Gripping a glycine-rich stretch of a YtkA-like domain

A surface rich in glycine, alanine and proline gives a binder few large side chains to hold, so recognition has to draw on backbone hydrogen bonds and close, shallow packing. That was the problem posed by this site on a YtkA-like domain-containing protein from Cystobacter, and the candidate was a helical minibinder of 92 residues. All structures here were predicted, and every verdict on binding came from evaluating those models, with nothing measured.

Target sequence: MAMRLPARLANVLLSVLLACACSPGSEQGTSPDAGRDTASGLVRLEAGFEGTLQLRGNMLRIHVTDTAGTPVEATRVSVSLWMPGHGHGAPAPAVTREARGDYLATVDFTMPGTWTVTIQVDTEGRSDTLELSVEAP

Starting binder: NEERSYELLEQFKRNMRKFLLYMYEKFKNNPSSEEEVKEKLKDEREWMNYFIEALAEEVDEEGLEEFKEIMEKEFEEFEERVYRLYELLQNQ

Structure prediction before any mutation:
Amino acid sequence: MAMRLPARLANVLLSVLLACACSPGSEQGTSPDAGRDTASGLVRLEAGFEGTLQLRGNMLRIHVTDTAGTPVEATRVSVSLWMPGHGHGAPAPAVTREARGDYLATVDFTMPGTWTVTIQVDTEGRSDTLELSVEAP
Amino acid sequence: NEERSYELLEQFKRNMRKFLLYMYEKFKNNPSSEEEVKEKLKDEREWMNYFIEALAEEVDEEGLEEFKEIMEKEFEEFEERVYRLYELLQNQ
């Protein structure tokens, strides 16, 4: 059997393994308090951390509005935490709904360093993302 | 609850896929020994524990044991994929 796989087949195999990988969202967000219009043009996502970042217990606030600034109800809001320099991700706690379009999460970073915090918001069968690049102390 | 455990499992599976990309780029740019692969997988296993700990606050012990078993099974399959990737890139 030809179990030898040339580099092209290895790339194809890796592509299959990455078929379920999510594409990064827009590279617009770079601060703890960032916002942008989504790719759909129907909602605006804003998010930021309250206060000075700590290793644990960071309050992340998430706002979802239409283009007029009116709150929009999300069917799901999730947060993911990734350290690109280490190749590791950590779980975020559950996201709590405060009101229509207003969500909170308590974020713990498992170690100091650069983290990518990705916020995914689902509305009416659509999914939109916002990325924050943060430095955990 | 069952929704939280599903969410955490899906997050971990996404992280494993991103880890595969990270390892692929590492193998291509800097040849690694099998020992280095083993150590990275050991580190990733320790990071899996953060997901178990996150669920521990929200379910009883029976639910947590079930989640641990599922995570371990997923991680074993993931380990096989990482070693297969390593072997493929070594054989060029």

The site centred on the target's stretch from Trp82 to Ala94, with Thr110 and Met111 alongside, and the binder's first two helices lay against it. Each step was compared with the reference, the best design up to that point.

The first step was Gln11Asn, and predicted affinity rose sharply. On the binder's first helix, Gln11 had only grazed the target's Val79, Ala90, Pro91 and Ala92. Asn11 rested against Ala92 and hydrogen-bonded to its backbone, while the binder shifted and its Trp47 left the target's Ala90. An amide one methylene shorter probably sat at a better distance from the main chain. This design became the reference.

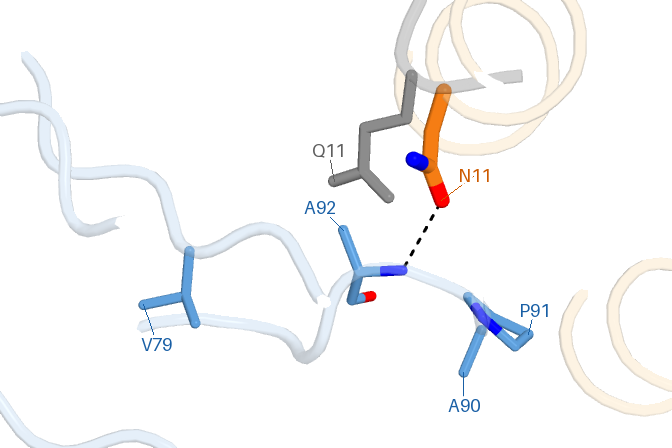
Gln11Asn beside target Val79, Ala90, Pro91 and Ala92, with the old side chain gray, the new one orange and target residues blue. Only one of the repeated predictions is pictured each time, with dashes for its possible hydrogen bonds; the text follows the consensus of the predictions, so the two can differ.

Asn15Asp ranked far worse. Asn15, a turn further along, had lain against the target's Trp82 and Gly89 and hydrogen-bonded to the Gly89 backbone, whereas the variant could not be placed reliably. Aspartate keeps the shape but adds a charge and cannot donate a hydrogen bond, which may have mattered in this arrangement.

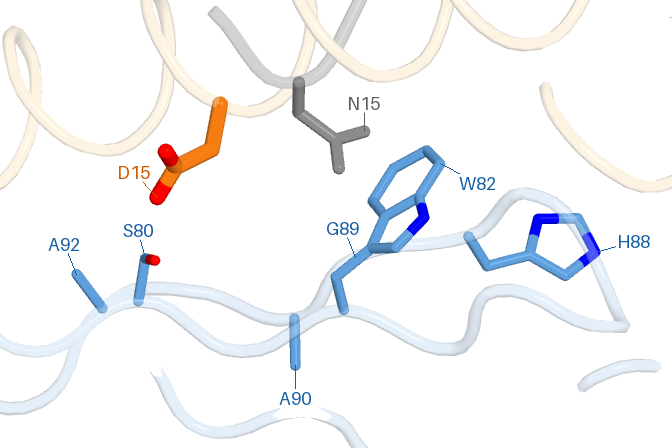
Asn15Asp laid onto the reference pose, near target Trp82, Gly89 and Ala90.

Glu7Gln + Lys18Trp + Glu44Ile was predicted to be severely damaging. Binder Glu7 had formed a salt bridge with target Arg76, Lys18 had leaned on Trp82, and Glu44 had hydrogen-bonded to His88. No trustworthy complex emerged. Lost charges or the bulky new indole could each have been responsible.

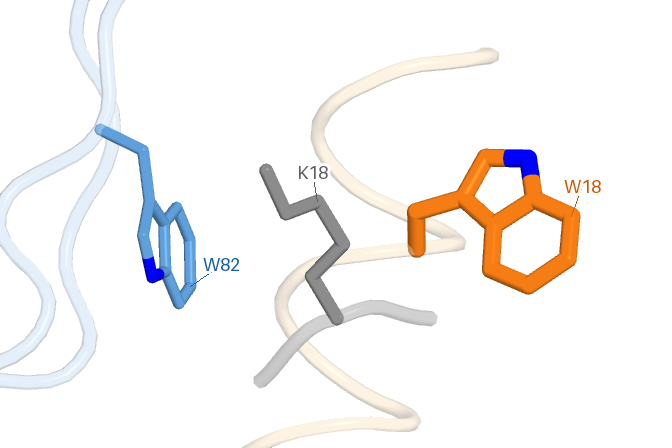
Lys18Trp laid onto the reference pose, beside target Trp82.

With Ala54Ile, on the second helix, predicted affinity fell. Isoleucine met the target's Pro91 just as alanine had, and binder Trp47 lost touch with target Met111. In this setting the extra bulk apparently found no new partner.

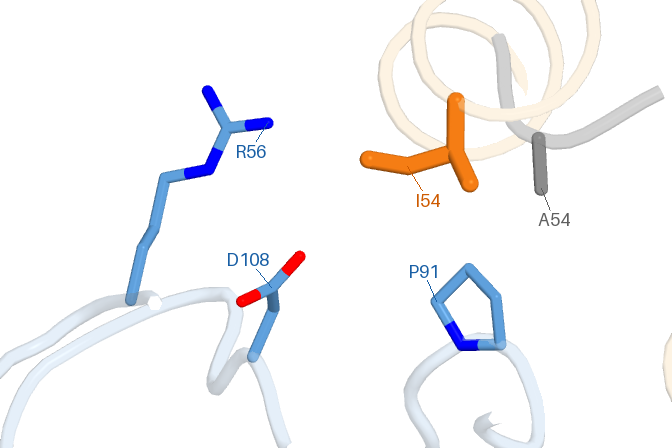
Ala54Ile with target Arg56, Pro91 and Asp108.

Asp43Ile + Glu46Phe ranked much worse, leaving the binding mode uncertain. Binder Asp43 had only brushed target His88, and Glu46 had had no consistent partner, so lost contacts explained little. Two hydrophobic side chains may have been ill suited to these peripheral positions.

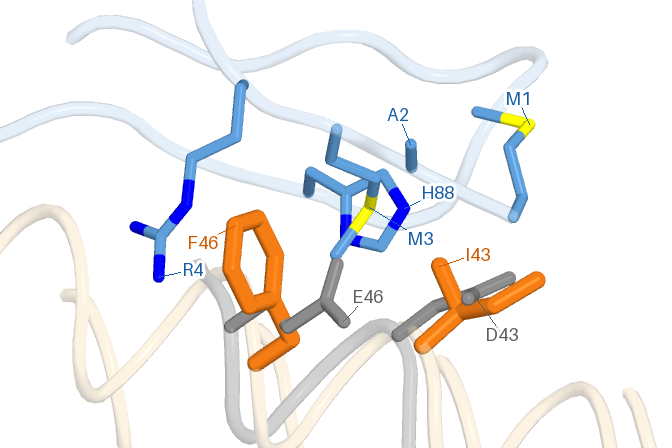
Asp43Ile + Glu46Phe laid onto the reference pose, with target Met1 to Arg4 and His88.

Predicted affinity dropped steeply with Ala54Phe. Where the binder's methyl group had met target Pro91, a rigid ring now needed room, and the model found no convincing fit. The ring was plausibly too large for that spot.

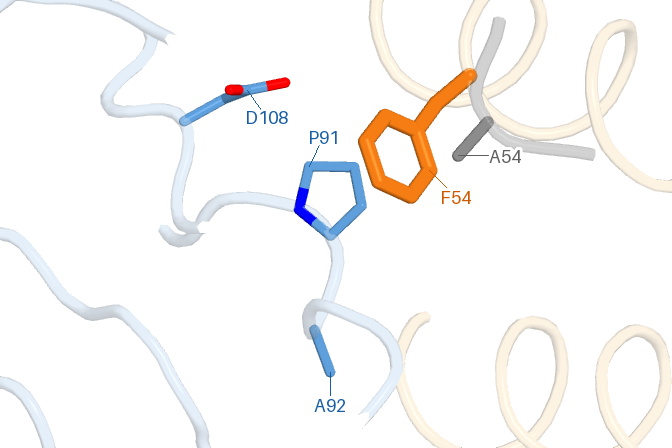
Ala54Phe laid onto the reference pose, near target Pro91, Ala92 and Asp108.

Lys18Thr + Phe51Tyr + Ala54Met was predicted to be highly damaging, and gave no dependable pose. The swaps shortened the side chain that had reached target Trp82, added a hydroxyl to the ring covering Ala90 and Pro91, and enlarged the other residue facing Pro91. Their effects could not be separated.

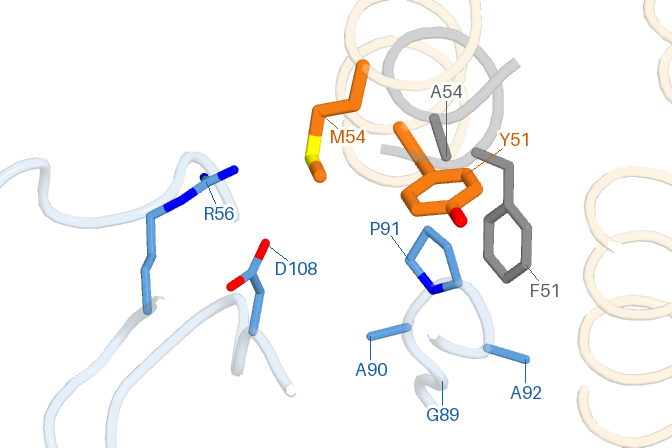
Phe51Tyr and Ala54Met laid onto the reference pose, around target Ala90, Pro91 and Asp108.

Asp43Glu + Tyr50Asn ranked better. Binder Glu43 skimmed target His88 as the aspartate had. Tyr50 had spanned the target's Pro91 and Thr110, while the smaller Asn50 touched only Pro91, and the binder moved. Removing the ring may have let the helix settle more comfortably, but the contacts did not account for the gain or single out either swap. Both were carried into the new reference.

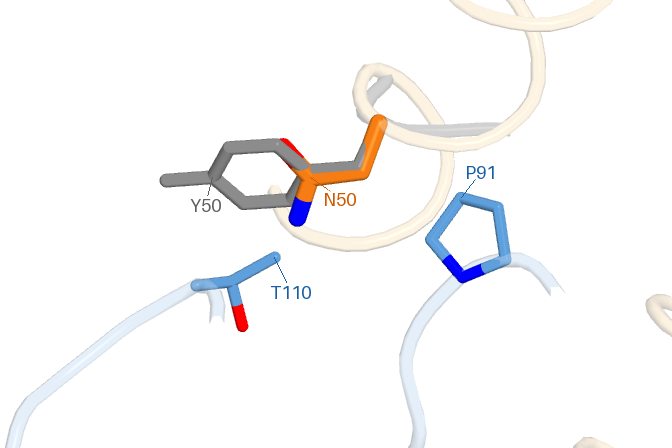
Tyr50Asn with target Pro91 and Thr110, the old binder laid onto the new pose.

For Leu8Val + Leu20Met + Lys40Tyr, predicted affinity fell heavily and the placement became unreliable. Binder Leu8 had been at the fringe of target Pro91 and Ala92, and Leu20 had made no lasting contact. Lys40 had hydrogen-bonded to the backbone of target His86, so losing its flexible amine was a likely contributor, though an unproven one.

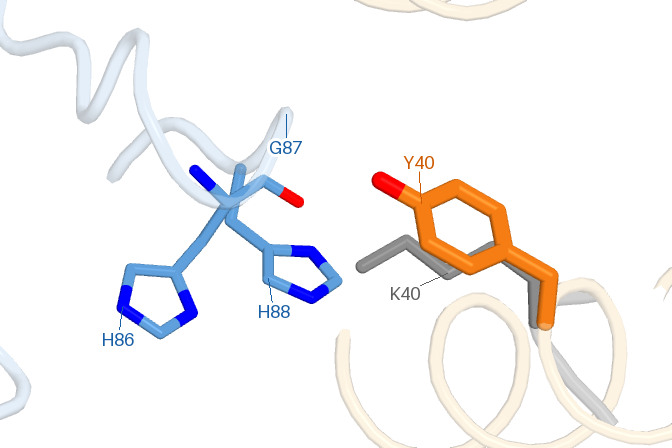
Lys40Tyr laid onto the reference pose, near target His86, Gly87 and His88.

Asn15Thr + Tyr24Asp ranked far below the reference. Binder Thr15 only just reached target Trp82 and Gly89, without asparagine's backbone hydrogen bond, and Asp24 gave up a faint contact with target Leu9. The binder shifted and its Trp47 gained a hydrogen bond to the Gly89 backbone, evidently too little to compensate. Threonine, branched close to the helix, may have lacked the reach needed.

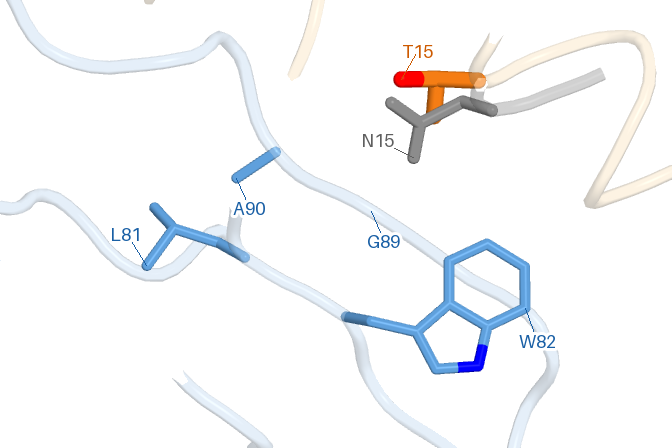
Asn15Thr with target Leu81, Trp82, Gly89 and Ala90.

Leu8Ala + Tyr22Phe was predicted to be very damaging, with no well-defined complex. Binder Leu8 had made only light contact with target Pro91 and Ala92, while Tyr22 had lain across His86 and Gly87. The ring survived the swap, so suspicion fell on the missing hydroxyl or on the trimmed leucine.

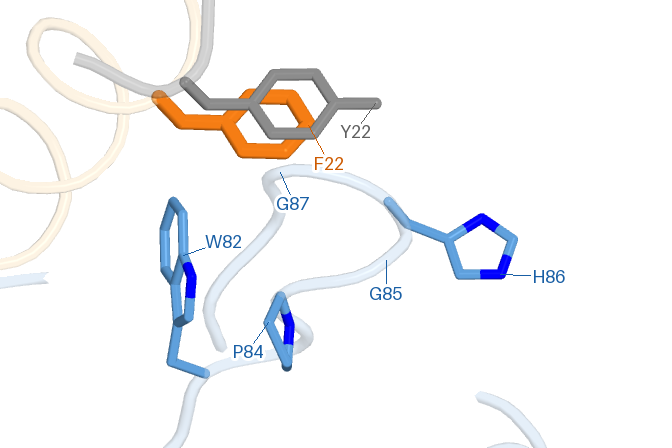
Tyr22Phe laid onto the reference pose, near target Gly85, His86 and Gly87.

Arg4Val + Glu43Ser + Trp47Tyr brought a large fall in predicted affinity, and the pose was unresolved. Binder Arg4 had hydrogen-bonded to the backbone of target Ala92 and leaned on Ala94, while Glu43 had been marginal. Trp47 had hydrogen-bonded to target His88 and nestled against it, Thr110 and Met111. Valine cannot make arginine's bond and tyrosine covers less than an indole, so two anchors were probably weakened at once.

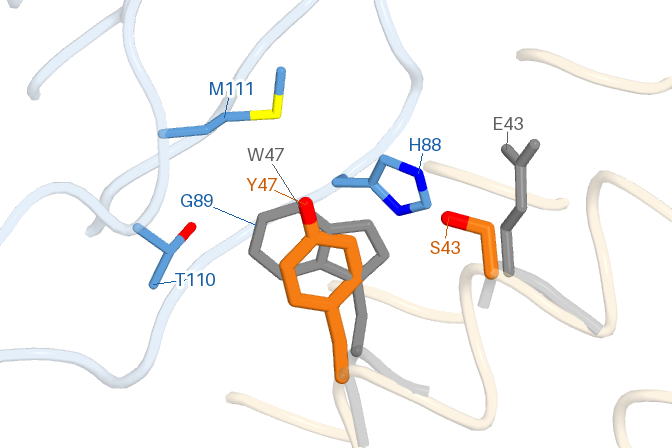
Trp47Tyr and Glu43Ser laid onto the reference pose, with target His88, Gly89, Thr110 and Met111.

Phe19His alone ranked far worse. The binder's phenyl ring had rested on target Gly87, and with histidine the model lost confidence in the complex. Glycine leaves its backbone open to a flat nonpolar face, and a smaller, more polar ring presumably covered it poorly.

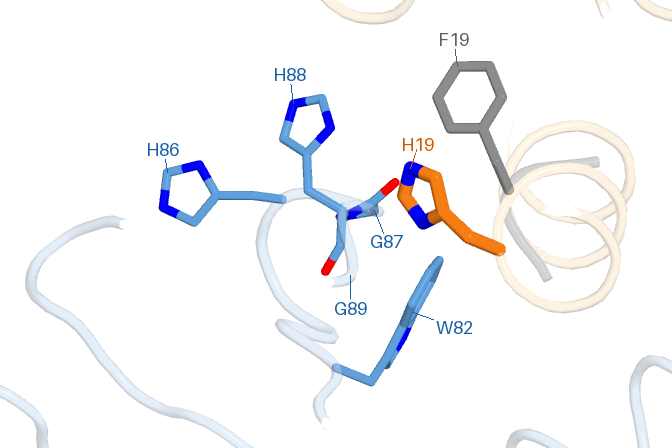
Phe19His laid onto the reference pose, near target His86, Gly87 and His88.

Arg4Lys + Glu43Tyr sent predicted affinity sharply down. Locally both swaps looked sound: binder Lys4 kept the contacts with target Ala92 and Ala94 and added a hydrogen bond to the Pro93 backbone, and Tyr43 pressed against His88. But the binder shifted, and its Trp47 lost the hydrogen bond to His88 and its contacts with Thr110 and Met111. Gains at the edge seemed to have come at the centre's expense.

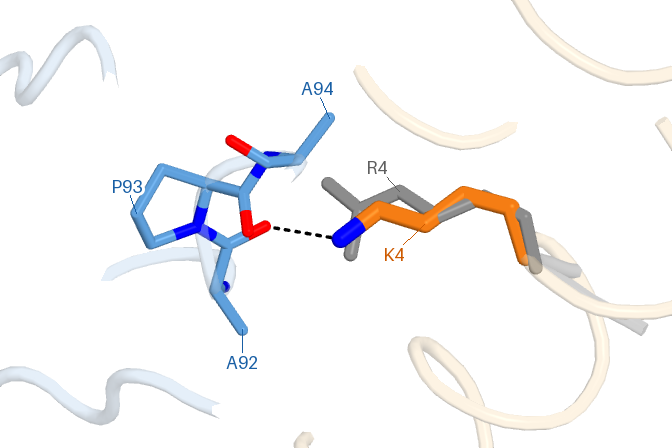
Arg4Lys with target Ala92, Pro93 and Ala94, the old binder laid onto the new pose.

Tyr22Leu was predicted to be strongly damaging. Without the binder's phenol over target His86 and Gly87, no credible pose remained. This single swap suggested that branched hydrophobic bulk could not stand in for tyrosine's flat ring and hydroxyl.

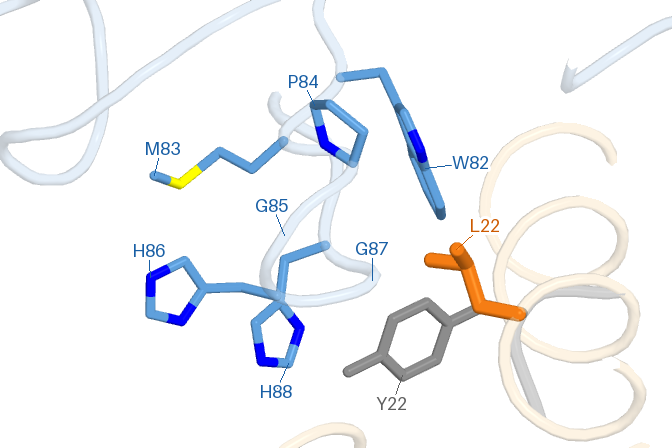
Tyr22Leu laid onto the reference pose, along target Trp82 to His88.

With Asn15Asp + Ala54Ile + Phe78His, predicted affinity rose. Binder Asp15 lay against target Trp82 and Gly89, its backbone hydrogen bond now going to Ala90 instead of Gly89. Ile54 reached beyond Pro91 to the target's Arg56, Asp108 and Thr110. Position 78, on the third helix, stayed clear of the interface. As the binder shifted, its Phe19 gained contact with target His88, and Tyr22 met Gly85 and hydrogen-bonded to its backbone. In exchange, Asn11 lost its packing against Ala92, and Lys40 and Glu44 lost their hydrogen bonds to His86 and His88.

Asn15Asp and Ala54Ile had each ranked worse alone, but on a reference that still carried Asp43 and Tyr50. The smaller Asn50, a helical turn from position 54, may have made room for isoleucine, or the new swaps may have depended on one another. None could be credited individually, and all three were kept.

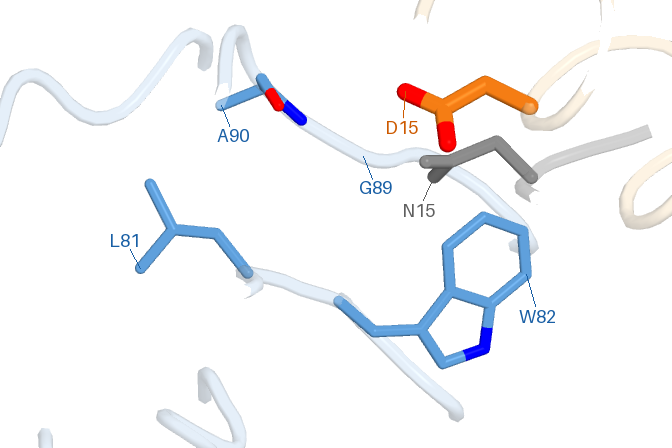
Asn15Asp with target Leu81, Trp82, Gly89 and Ala90.

That design, Gln11Asn + Asn15Asp + Asp43Glu + Tyr50Asn + Ala54Ile + Phe78His, was the best overall. It ranked far better than the start, and its interface was predicted with confidence.

Final binder: NEERSYELLENFKRDMRKFLLYMYEKFKNNPSSEEEVKEKLKEEREWMNNFIEILAEEVDEEGLEEFKEIMEKEFEEHEERVYRLYELLQNQ

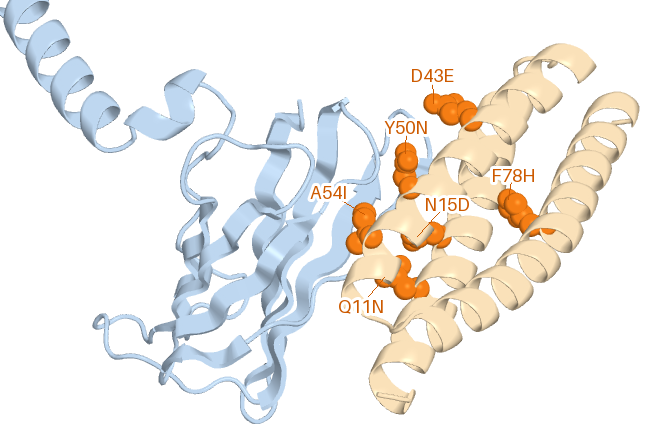
The final complex, with the target pale blue, the binder pale orange and the side chains that differ from the start as orange spheres.

The predictions favored a binder that answered this target's backbone with well-placed polar groups. Asn11, the clearest single gain, and Arg4 bonded to the backbone of target Ala92, Asp15 to that of Ala90, and Asn50 to that of Thr110. Aromatic faces supplied the cover: Phe19 on target Gly87 and His88, Tyr22 on Gly85 to Gly87, Trp47 on His88 and Thr110, and Phe51 on Ala90 and Pro91. At the flanks, binder Lys18 leaned on target Trp82, Ile54 sat over Pro91, and Glu53 formed a salt bridge with Arg56.

The models argued against histidine at binder position 19, leucine at 22 and phenylalanine at 54, and, less directly, against threonine at 15 or changes that dislodge Trp47. They favored Asp15 and Ile54 only in combination, alongside Glu43, Asn50 and His78, so on this site a swap is best judged together with its neighbours.